A binder for this site on a bacterial GNAT family acetyltransferase has to cover a mostly helical surface where aliphatic side chains lie among amides, hydroxyls and charges. Burying the former is favourable, but polar groups stripped of water need new partners.

The target sequence was: MELRKANIADTQRLVALRKQQLLDEGITPVHNIDLELKNYFLTNLSNNTFISWVAIENNNIIATSGICFYQLPPSYTNPSGRIAYVTNMFTVKNYRRQGIASQLLKKVIEEAKNLNYNSVRLHASSDGKNLYTKIGFVDLYGYMTLKL

The starting minibinder, of 93 residues, was: DVYNQPGFSEEQKKEYEEIRPELEKYAKIFAKANGNFNGEEEKFKSKLLEKLIKERPRKFIYLLHYFFDNYPDKKIEKFFKFADKVIEKVRAQ

Here is the predicted structure of the unmutated complex.
């Protein structure tokens, strides 16, 4: 098993795995989002605003991680306002519970450290919560959403 | 057809269409097999793409889309692997 950074040549496989992740999370595919995903990966992998680490088995990506970046107004606890956000954490079913997601998560956290981010955020699924807690994530209560 | 793709703004669609003939010219250069000139053609392609990435990054992204939508998978894979090497070279500078 090999771990490496994804690149634009991985775009088609990353699209497939993201769609599989969304289906596994119970999200009904009411739209075809293939083109939006293609545009996202081609653009953001090429300009380093999305970084992905992947696990390879038998010449095939079987697990992904991702990290992207945005900015909020500066605050006393985050003077730059810069936020790193973990996304696209997914492992193909037969490879789960083998420590692969933990290894990939550490890789994208290292990317954030190397880019001088001082904190990393994510939205934890129920299945991922134990992993993130073991790495050192803490639950940040107060996150709210409004459907418009 | 990239110019009708979801995920582009209307302004991006207009920009893409305006430069589409130039994108085709670039794509033909990169899709062509290298000549046997002591690696000079590969060096030319690398420098051309490096300049595009550095000076015209939005045009570079449009070129990736043009290639993805207009070439067979084998040529897309070959070009994207080459482009990734150049992207990494630019990042290392």
């Amino acid at each position: 098993m090999e771990l490496r950074k994804a690149n634009i040549a991985d775009t088609q496989r990353l699209v497939a795995l993201r769609k599989q992740q969304l289906l596994d999370e119970g999200i009904t595919p009411v739209h075809n989002i293939d083109l939006e995903l293609k545009n996202y990966f081609l653009t953001n992998l090429s300009n380093n605003t999305f970084i992905s680490w992947v696990a390879i088995e038998n010449n095939n990506i079987i697990a992904t991680s991702g990290i992207c970046f945005y900015q909020l107004p500066p605050s006393y606890t985050n003077p730059s306002g810069r936020i790193a956000y973990v996304t696209n954490m997914f492992t193909v079913k037969n490879y789960r519970r083998q420590g692969i997601a933990s290894q990939l998560l550490k890789k994208v956290i290292e990317e954030a450290k190397n880019l001088n981010y001082n904190s990393v955020r994510l939205h934890a699924s129920s299945d991922g919560k134990n992993l993130y807690t073991k790495i050192g994530f803490v639950d940040l209560y107060g996150y709210m959403t409004l459907k418009l | 057809d990239v110019y009708n793709q979801p995920g582009f703004s209307e302004e991006q669609k207009k920009e893409y269409e305006e430069i589409r003939p130039e994108l085709e010219k670039y794509a033909k250069i990169f899709a062509k097999a290298n000549g046997n000139f002591n690696g000079e053609e590969e060096k030319f392609k690398s420098k051309l793409l490096e300049k595009l990435i550095k000076e015209r990054p939005r045009k570079f992204i449009y070129l990736l889309h043009y290639f993805f939508d207009n070439y067979p998978d084998k040529k897309i894979e070959k070009f994207f692997k080459f482009a990734d090497k150049v992207i990494e070279k630019v990042r290392a500078q």

All structures and outcomes described here were computed, and none was tested experimentally.

In the starting model, the binder met the target through an N-terminal loop and its third and fourth helices. Each set of mutations was made on the best design so far, initially this one.

Binding-wise, the P6D/F80P variant was predicted to be severely impaired. Loop residue P6 had rested on target L35 and E36, and F80, in helix 4, on target I8, A9 and L42. No reliable pose remained. Proline may have distorted the helix, or aspartate may have repelled target E36.

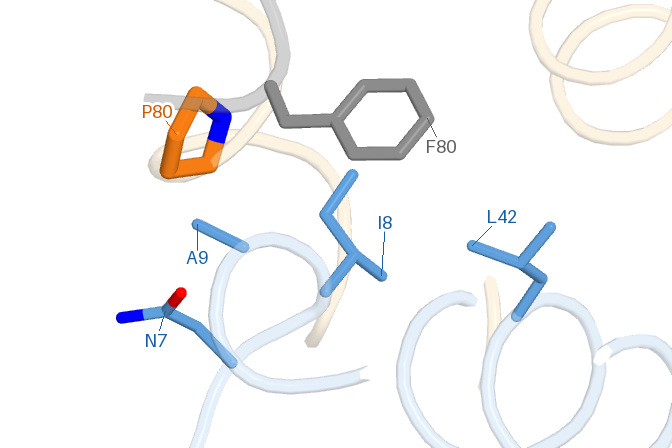
F80P overlaid on the earlier pose, with the old side chain gray, the new one orange, and target N7, I8, A9 and L42 blue. Dashes in these pictures mark polar contacts in a single prediction; a bond that most other predictions lack is treated as absent in the text.

The F8L/A83E variant showed much poorer predicted binding. F8, in the loop, had lain against target N39, while A83, in helix 4, grazed target I8. The binder could no longer be placed confidently, perhaps because it lost an aromatic face or brought a carboxylate near a hydrocarbon.

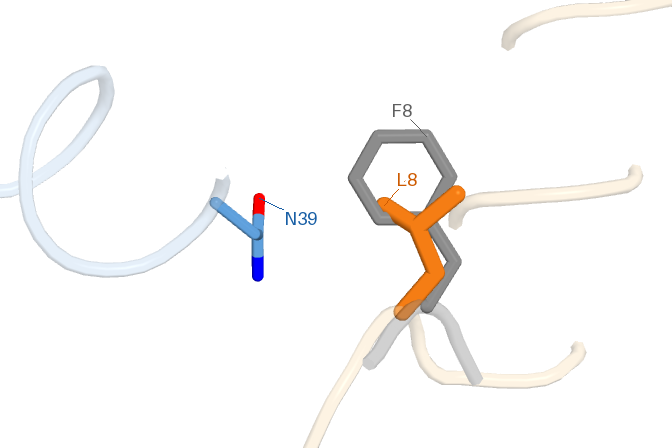
F8L overlaid on the earlier pose, beside target N39.

In terms of predicted binding, F68A/A83V/R91H was a step backward. F68, in helix 3, had covered target T11, K38 and L42, and R91, in helix 4, had hydrogen-bonded to the backbone of target L45 and S46. Shorter replacements plausibly fell out of reach, although the pose was uncertain and A83V may have contributed.

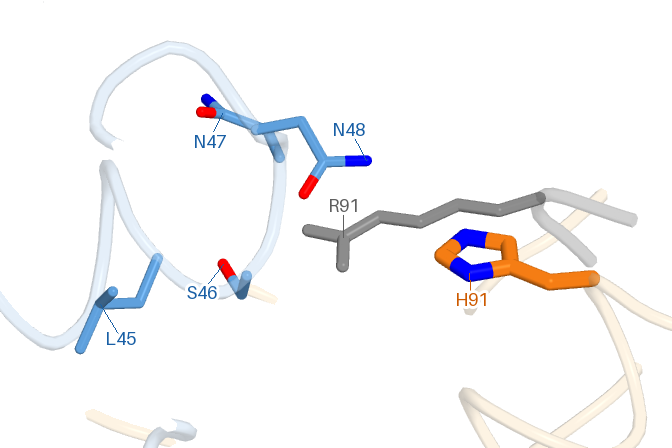
R91H beside target L45, S46, N47 and N48.

Binding-wise, the I61L/H65T variant was modelled as impaired. In helix 3, I61 had brushed target L42, T43 and S46, while H65 hydrogen-bonded to target N39 and leaned on L42. No dependable pose emerged; threonine, though polar, may be too short to keep that bond.

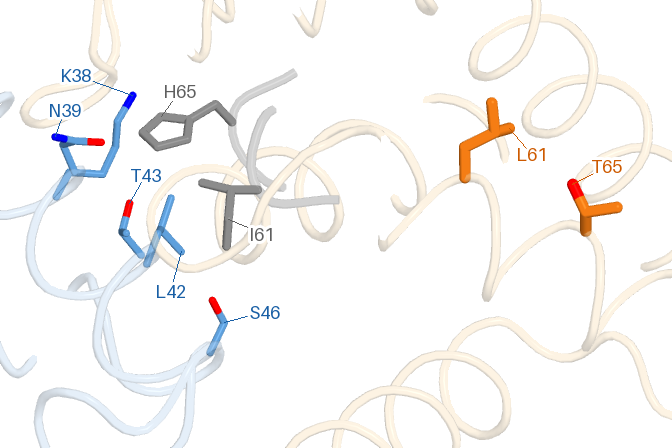
H65T and I61L overlaid on the earlier pose, near target N39, L42, T43 and S46.

The H65L/I87L variant showed far poorer computed binding, with no settled pose. A leucine side chain cannot reproduce the hydrogen bond from H65 to target N39. I87L also altered the branching of a helix 4 residue that had touched target S46.

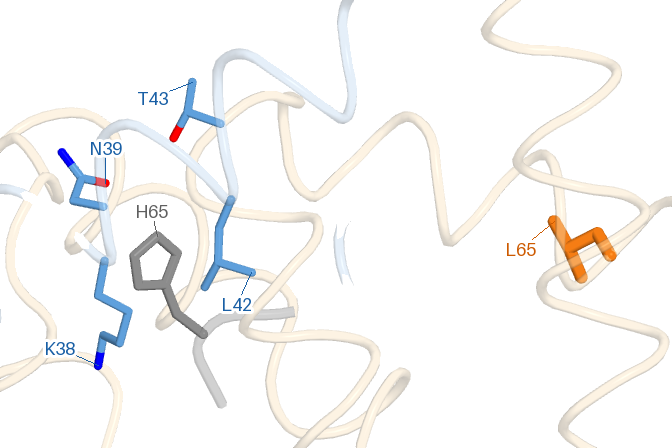
H65L overlaid on the earlier pose, near target K38, N39, L42 and T43.

In terms of predicted binding, P6V/F8M/L64F was a large step backward, leaving the pose unresolved. L64, in helix 3, had sat against target I8, where a ring may not fit. The loop also lost a stiffening proline and its aromatic contact with target N39.

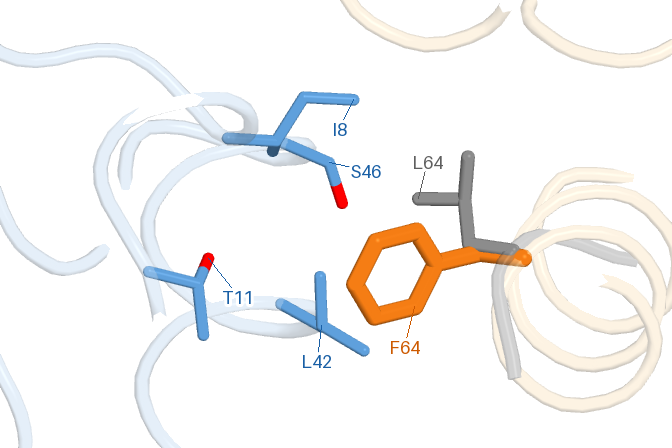
L64F overlaid on the earlier pose, near target I8, T11, L42 and S46.

Binding-wise, the I29L/I61V variant was predicted to be improved. The smaller V61 settled against target T43, where isoleucine had made only glancing contact, suggesting a better fit. Position 29, in helix 1, had no lasting target contact before or after, and binder R91 lost its bond to the target S46 backbone. Both mutations were carried forward, their separate effects unknown.

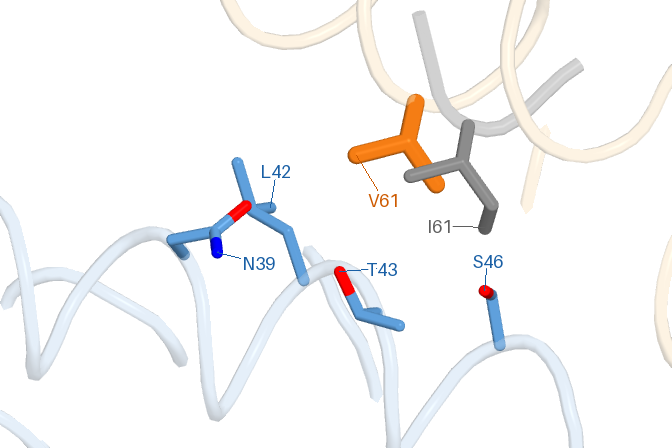
I61V beside target N39, L42, T43 and S46.

The Q5F/A83V variant showed much poorer modelled binding and could not be positioned reliably. Loop residue Q5 had rested on target L35, and A83 had skimmed target I8. Although both replacements offered hydrophobic surface to hydrophobic neighbours, their bulk may have crowded the interface.

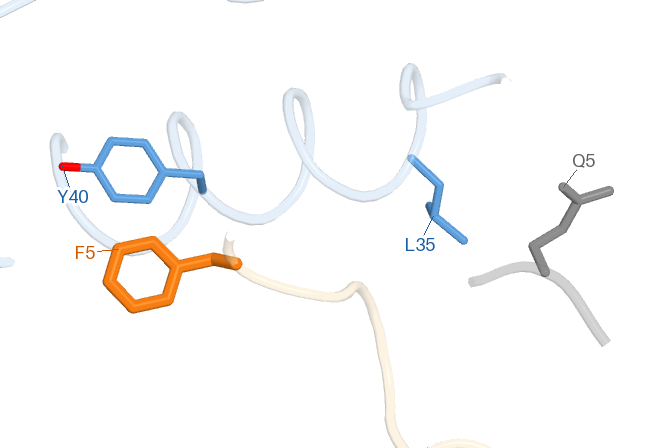
Q5F overlaid on the earlier pose, near target L35 and Y40.

In terms of computed binding, F68M/D84N improved on the best design so far. The flexible M68 kept the ring's contacts with target Q12, K38 and L42, giving up T11. In helix 4, D84 had simply touched target N7, whereas neutral N84 also hydrogen-bonded to it and reached target I8. Binder F8 gained target L35, and R91 recovered its bond to target S46. Either mutation could have been responsible, and both were kept.

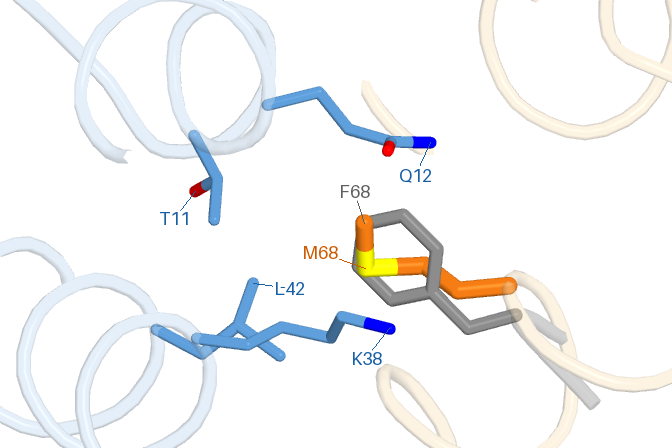
F68M beside target T11, Q12, K38 and L42.

Binding-wise, the K75Q/I76T/F80L variant was modelled as improved. Positions 75 and 76, in helix 4, made no persistent target contact in either form. L80 retained target A9 but relinquished I8 and L42, while binder N84 lost its bond to target N7 and its contact with I8. These contacts did not explain the gain. All three mutations were carried forward.

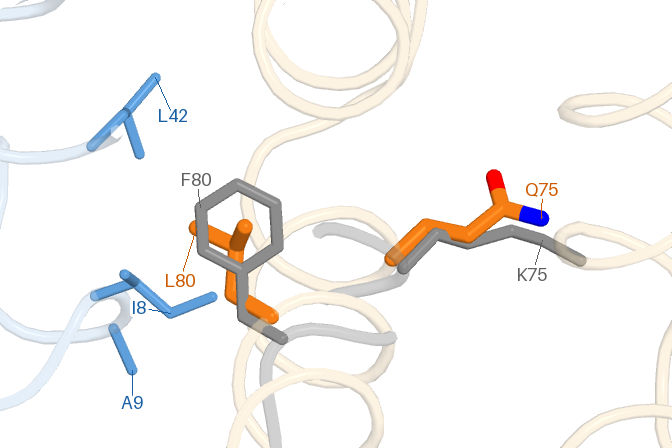
F80L and K75Q, shown with target I8, A9 and L42.

The E15I/H65L variant showed far poorer predicted binding, without a trustworthy pose. E15, in helix 1, had no regular target partner, but H65 had lain among target K38, N39 and L42. Losing its hydrogen bond to N39 was the likelier cause.

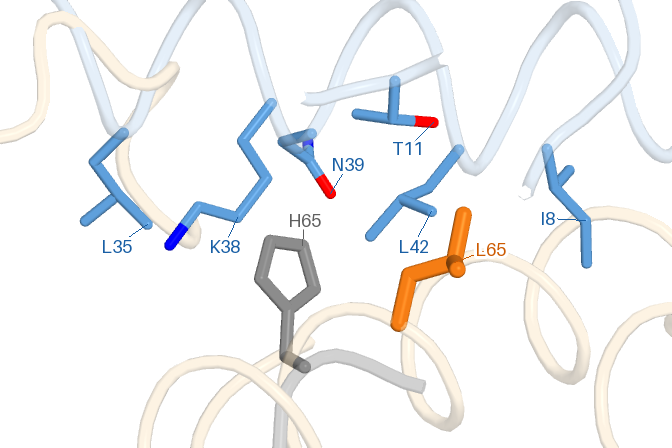
H65L overlaid on the earlier pose, with target I8, T11, L35, K38, N39 and L42.

In terms of expected binding, L64Y/H65Y was a major step backward. L64 had by now been touching target I8 and L42, next to the bond between H65 and target N39. The pose became uncertain, possibly because adjacent tyrosines overfilled this space.

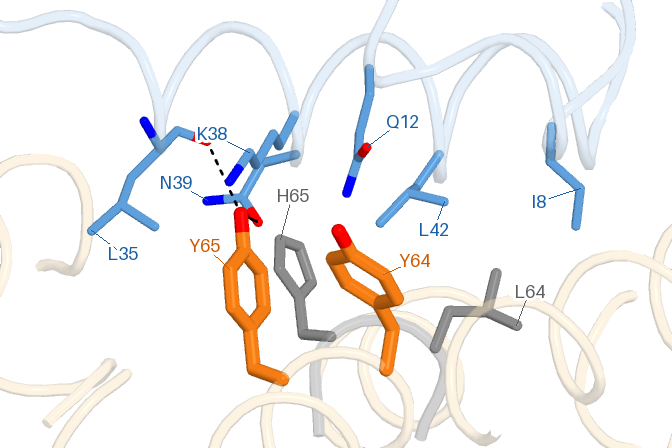
H65Y and L64Y near target I8, Q12, L35, K38, N39 and L42.

Binding-wise, the E18K/H65L variant was computed to be badly impaired, with no clear placement. E18K reversed a charge in helix 1, away from any stable target contact, while H65L again removed the imidazole that partnered target N39.

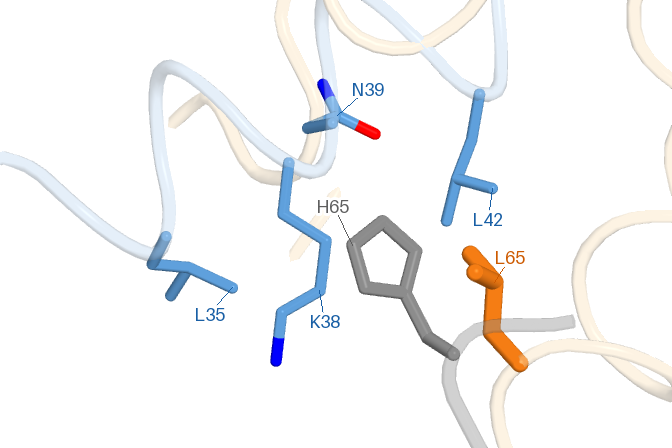
H65L overlaid on the earlier pose, near target L35, K38, N39 and L42.

The F8Y/H65L variant showed much poorer predicted binding and no secure pose. F8 had covered target L35 and N39, so both mutations altered the surroundings of that amide. Tyrosine's hydroxyl apparently could not make up for the histidine, though its own effect was not isolated.

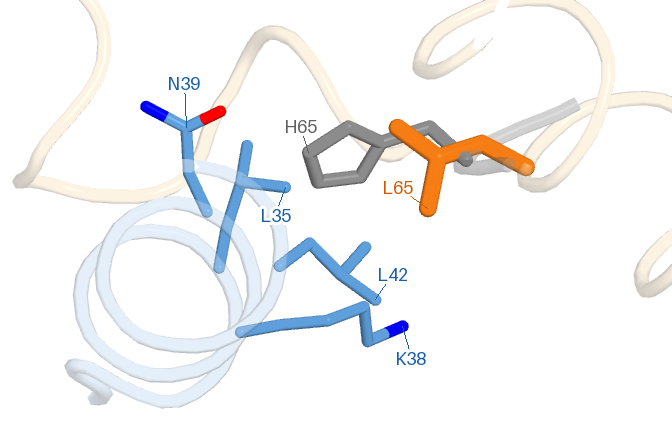
H65L from the F8Y/H65L design overlaid on the earlier pose, beside target L35, K38, N39 and L42.

In terms of modelled binding, L23F/K81E fell far behind the best design so far, and its pose was doubtful. L23, in helix 1, had no sustained target contact, and K81, in helix 4, only grazed target A9. These contacts explained little; the binder's own fold may have suffered.

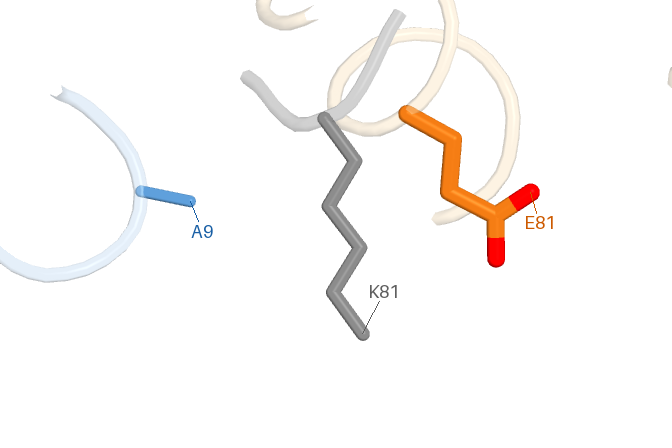
K81E overlaid on the earlier pose, beside target A9.

Binding-wise, the G7A/L64I variant was predicted to be greatly impaired, with no definite pose. The loop backbone at G7 had hydrogen-bonded to target E36, perhaps in a conformation that alanine disfavours. Alternatively, β-branched isoleucine may have fitted target I8 and L42 less well than L64 had.

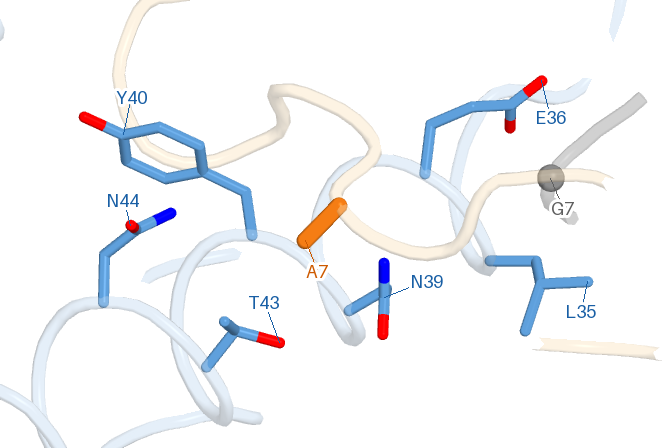
G7A overlaid on the earlier pose, near target L35, E36, N39 and Y40.

The M68Y/I87L variant showed far poorer computed binding. Y68 kept target K38 and L42 but exchanged Q12 for T11, while L87 kept target S46 and lost I8. Since phenylalanine had been accommodated at position 68 earlier, the added hydroxyl or the lost aliphatic contact seemed a likelier cause than the ring itself.

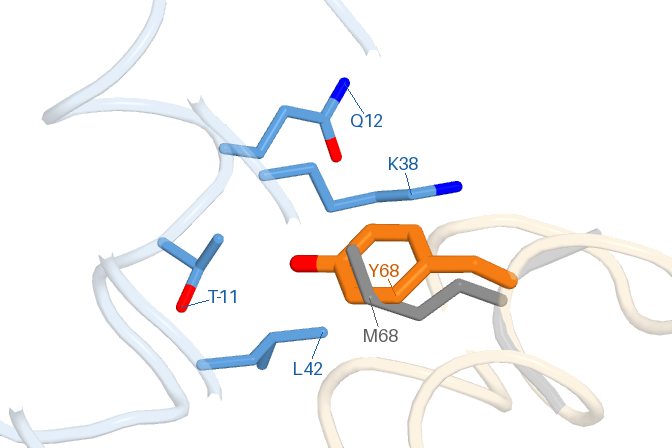
M68Y beside target T11, Q12, K38 and L42.

In terms of predicted binding, Y3E/I87F was a large step backward, yielding no reliable pose. Loop residue Y3 had no consistent target contact, whereas I87 had nestled against target I8 and S46. Phenylalanine may have been the wrong shape there, although Y3E could also have unsettled the loop.

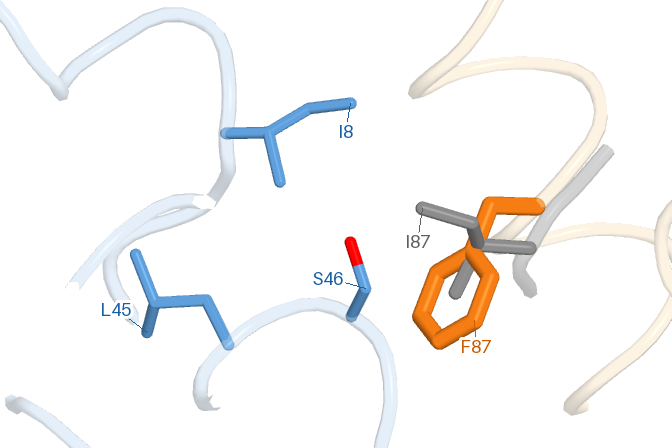
I87F beside target I8, L45 and S46.

The best design overall combined I29L, I61V, F68M, K75Q, I76T, F80L and D84N. It was predicted to bind far better than the starting design, through a confidently modelled interface.

Its sequence was: DVYNQPGFSEEQKKEYEEIRPELEKYAKLFAKANGNFNGEEEKFKSKLLEKLIKERPRKFVYLLHYFMDNYPDKQTEKFLKFANKVIEKVRAQ

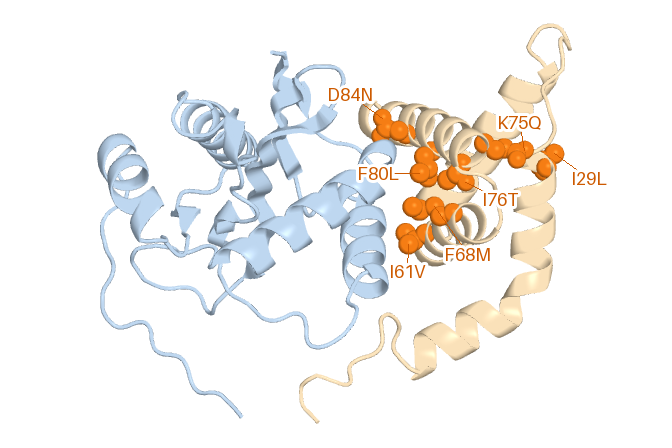
The final complex, with the target pale blue, the binder pale orange, and side chains that differ from the start as orange spheres.

The predictions favoured moderately sized hydrophobic side chains at the centre of the interface: binder V61 on target T43, L64 on target I8 and L42, M68 on target Q12, K38 and L42, L80 on target A9, and I87 on target I8 and S46. In the loop, aromatic F8 covered target L35 and N39. The target's polar groups were met by H65 bonding to target N39, the G7 backbone to target E36, and R91 to the backbone of target L45 and S46, with D69 forming a salt bridge to target K38 and N84 resting on target N7.

The predictions disfavoured every design that replaced H65, L64, F8 or I87, and those that enlarged G7 or A83, put proline in helix 4, or placed alanine or tyrosine at position 68. Because mutations always came in groups, these preferences remained inferences. Together they pointed toward keeping the polar anchors and avoiding added bulk between them.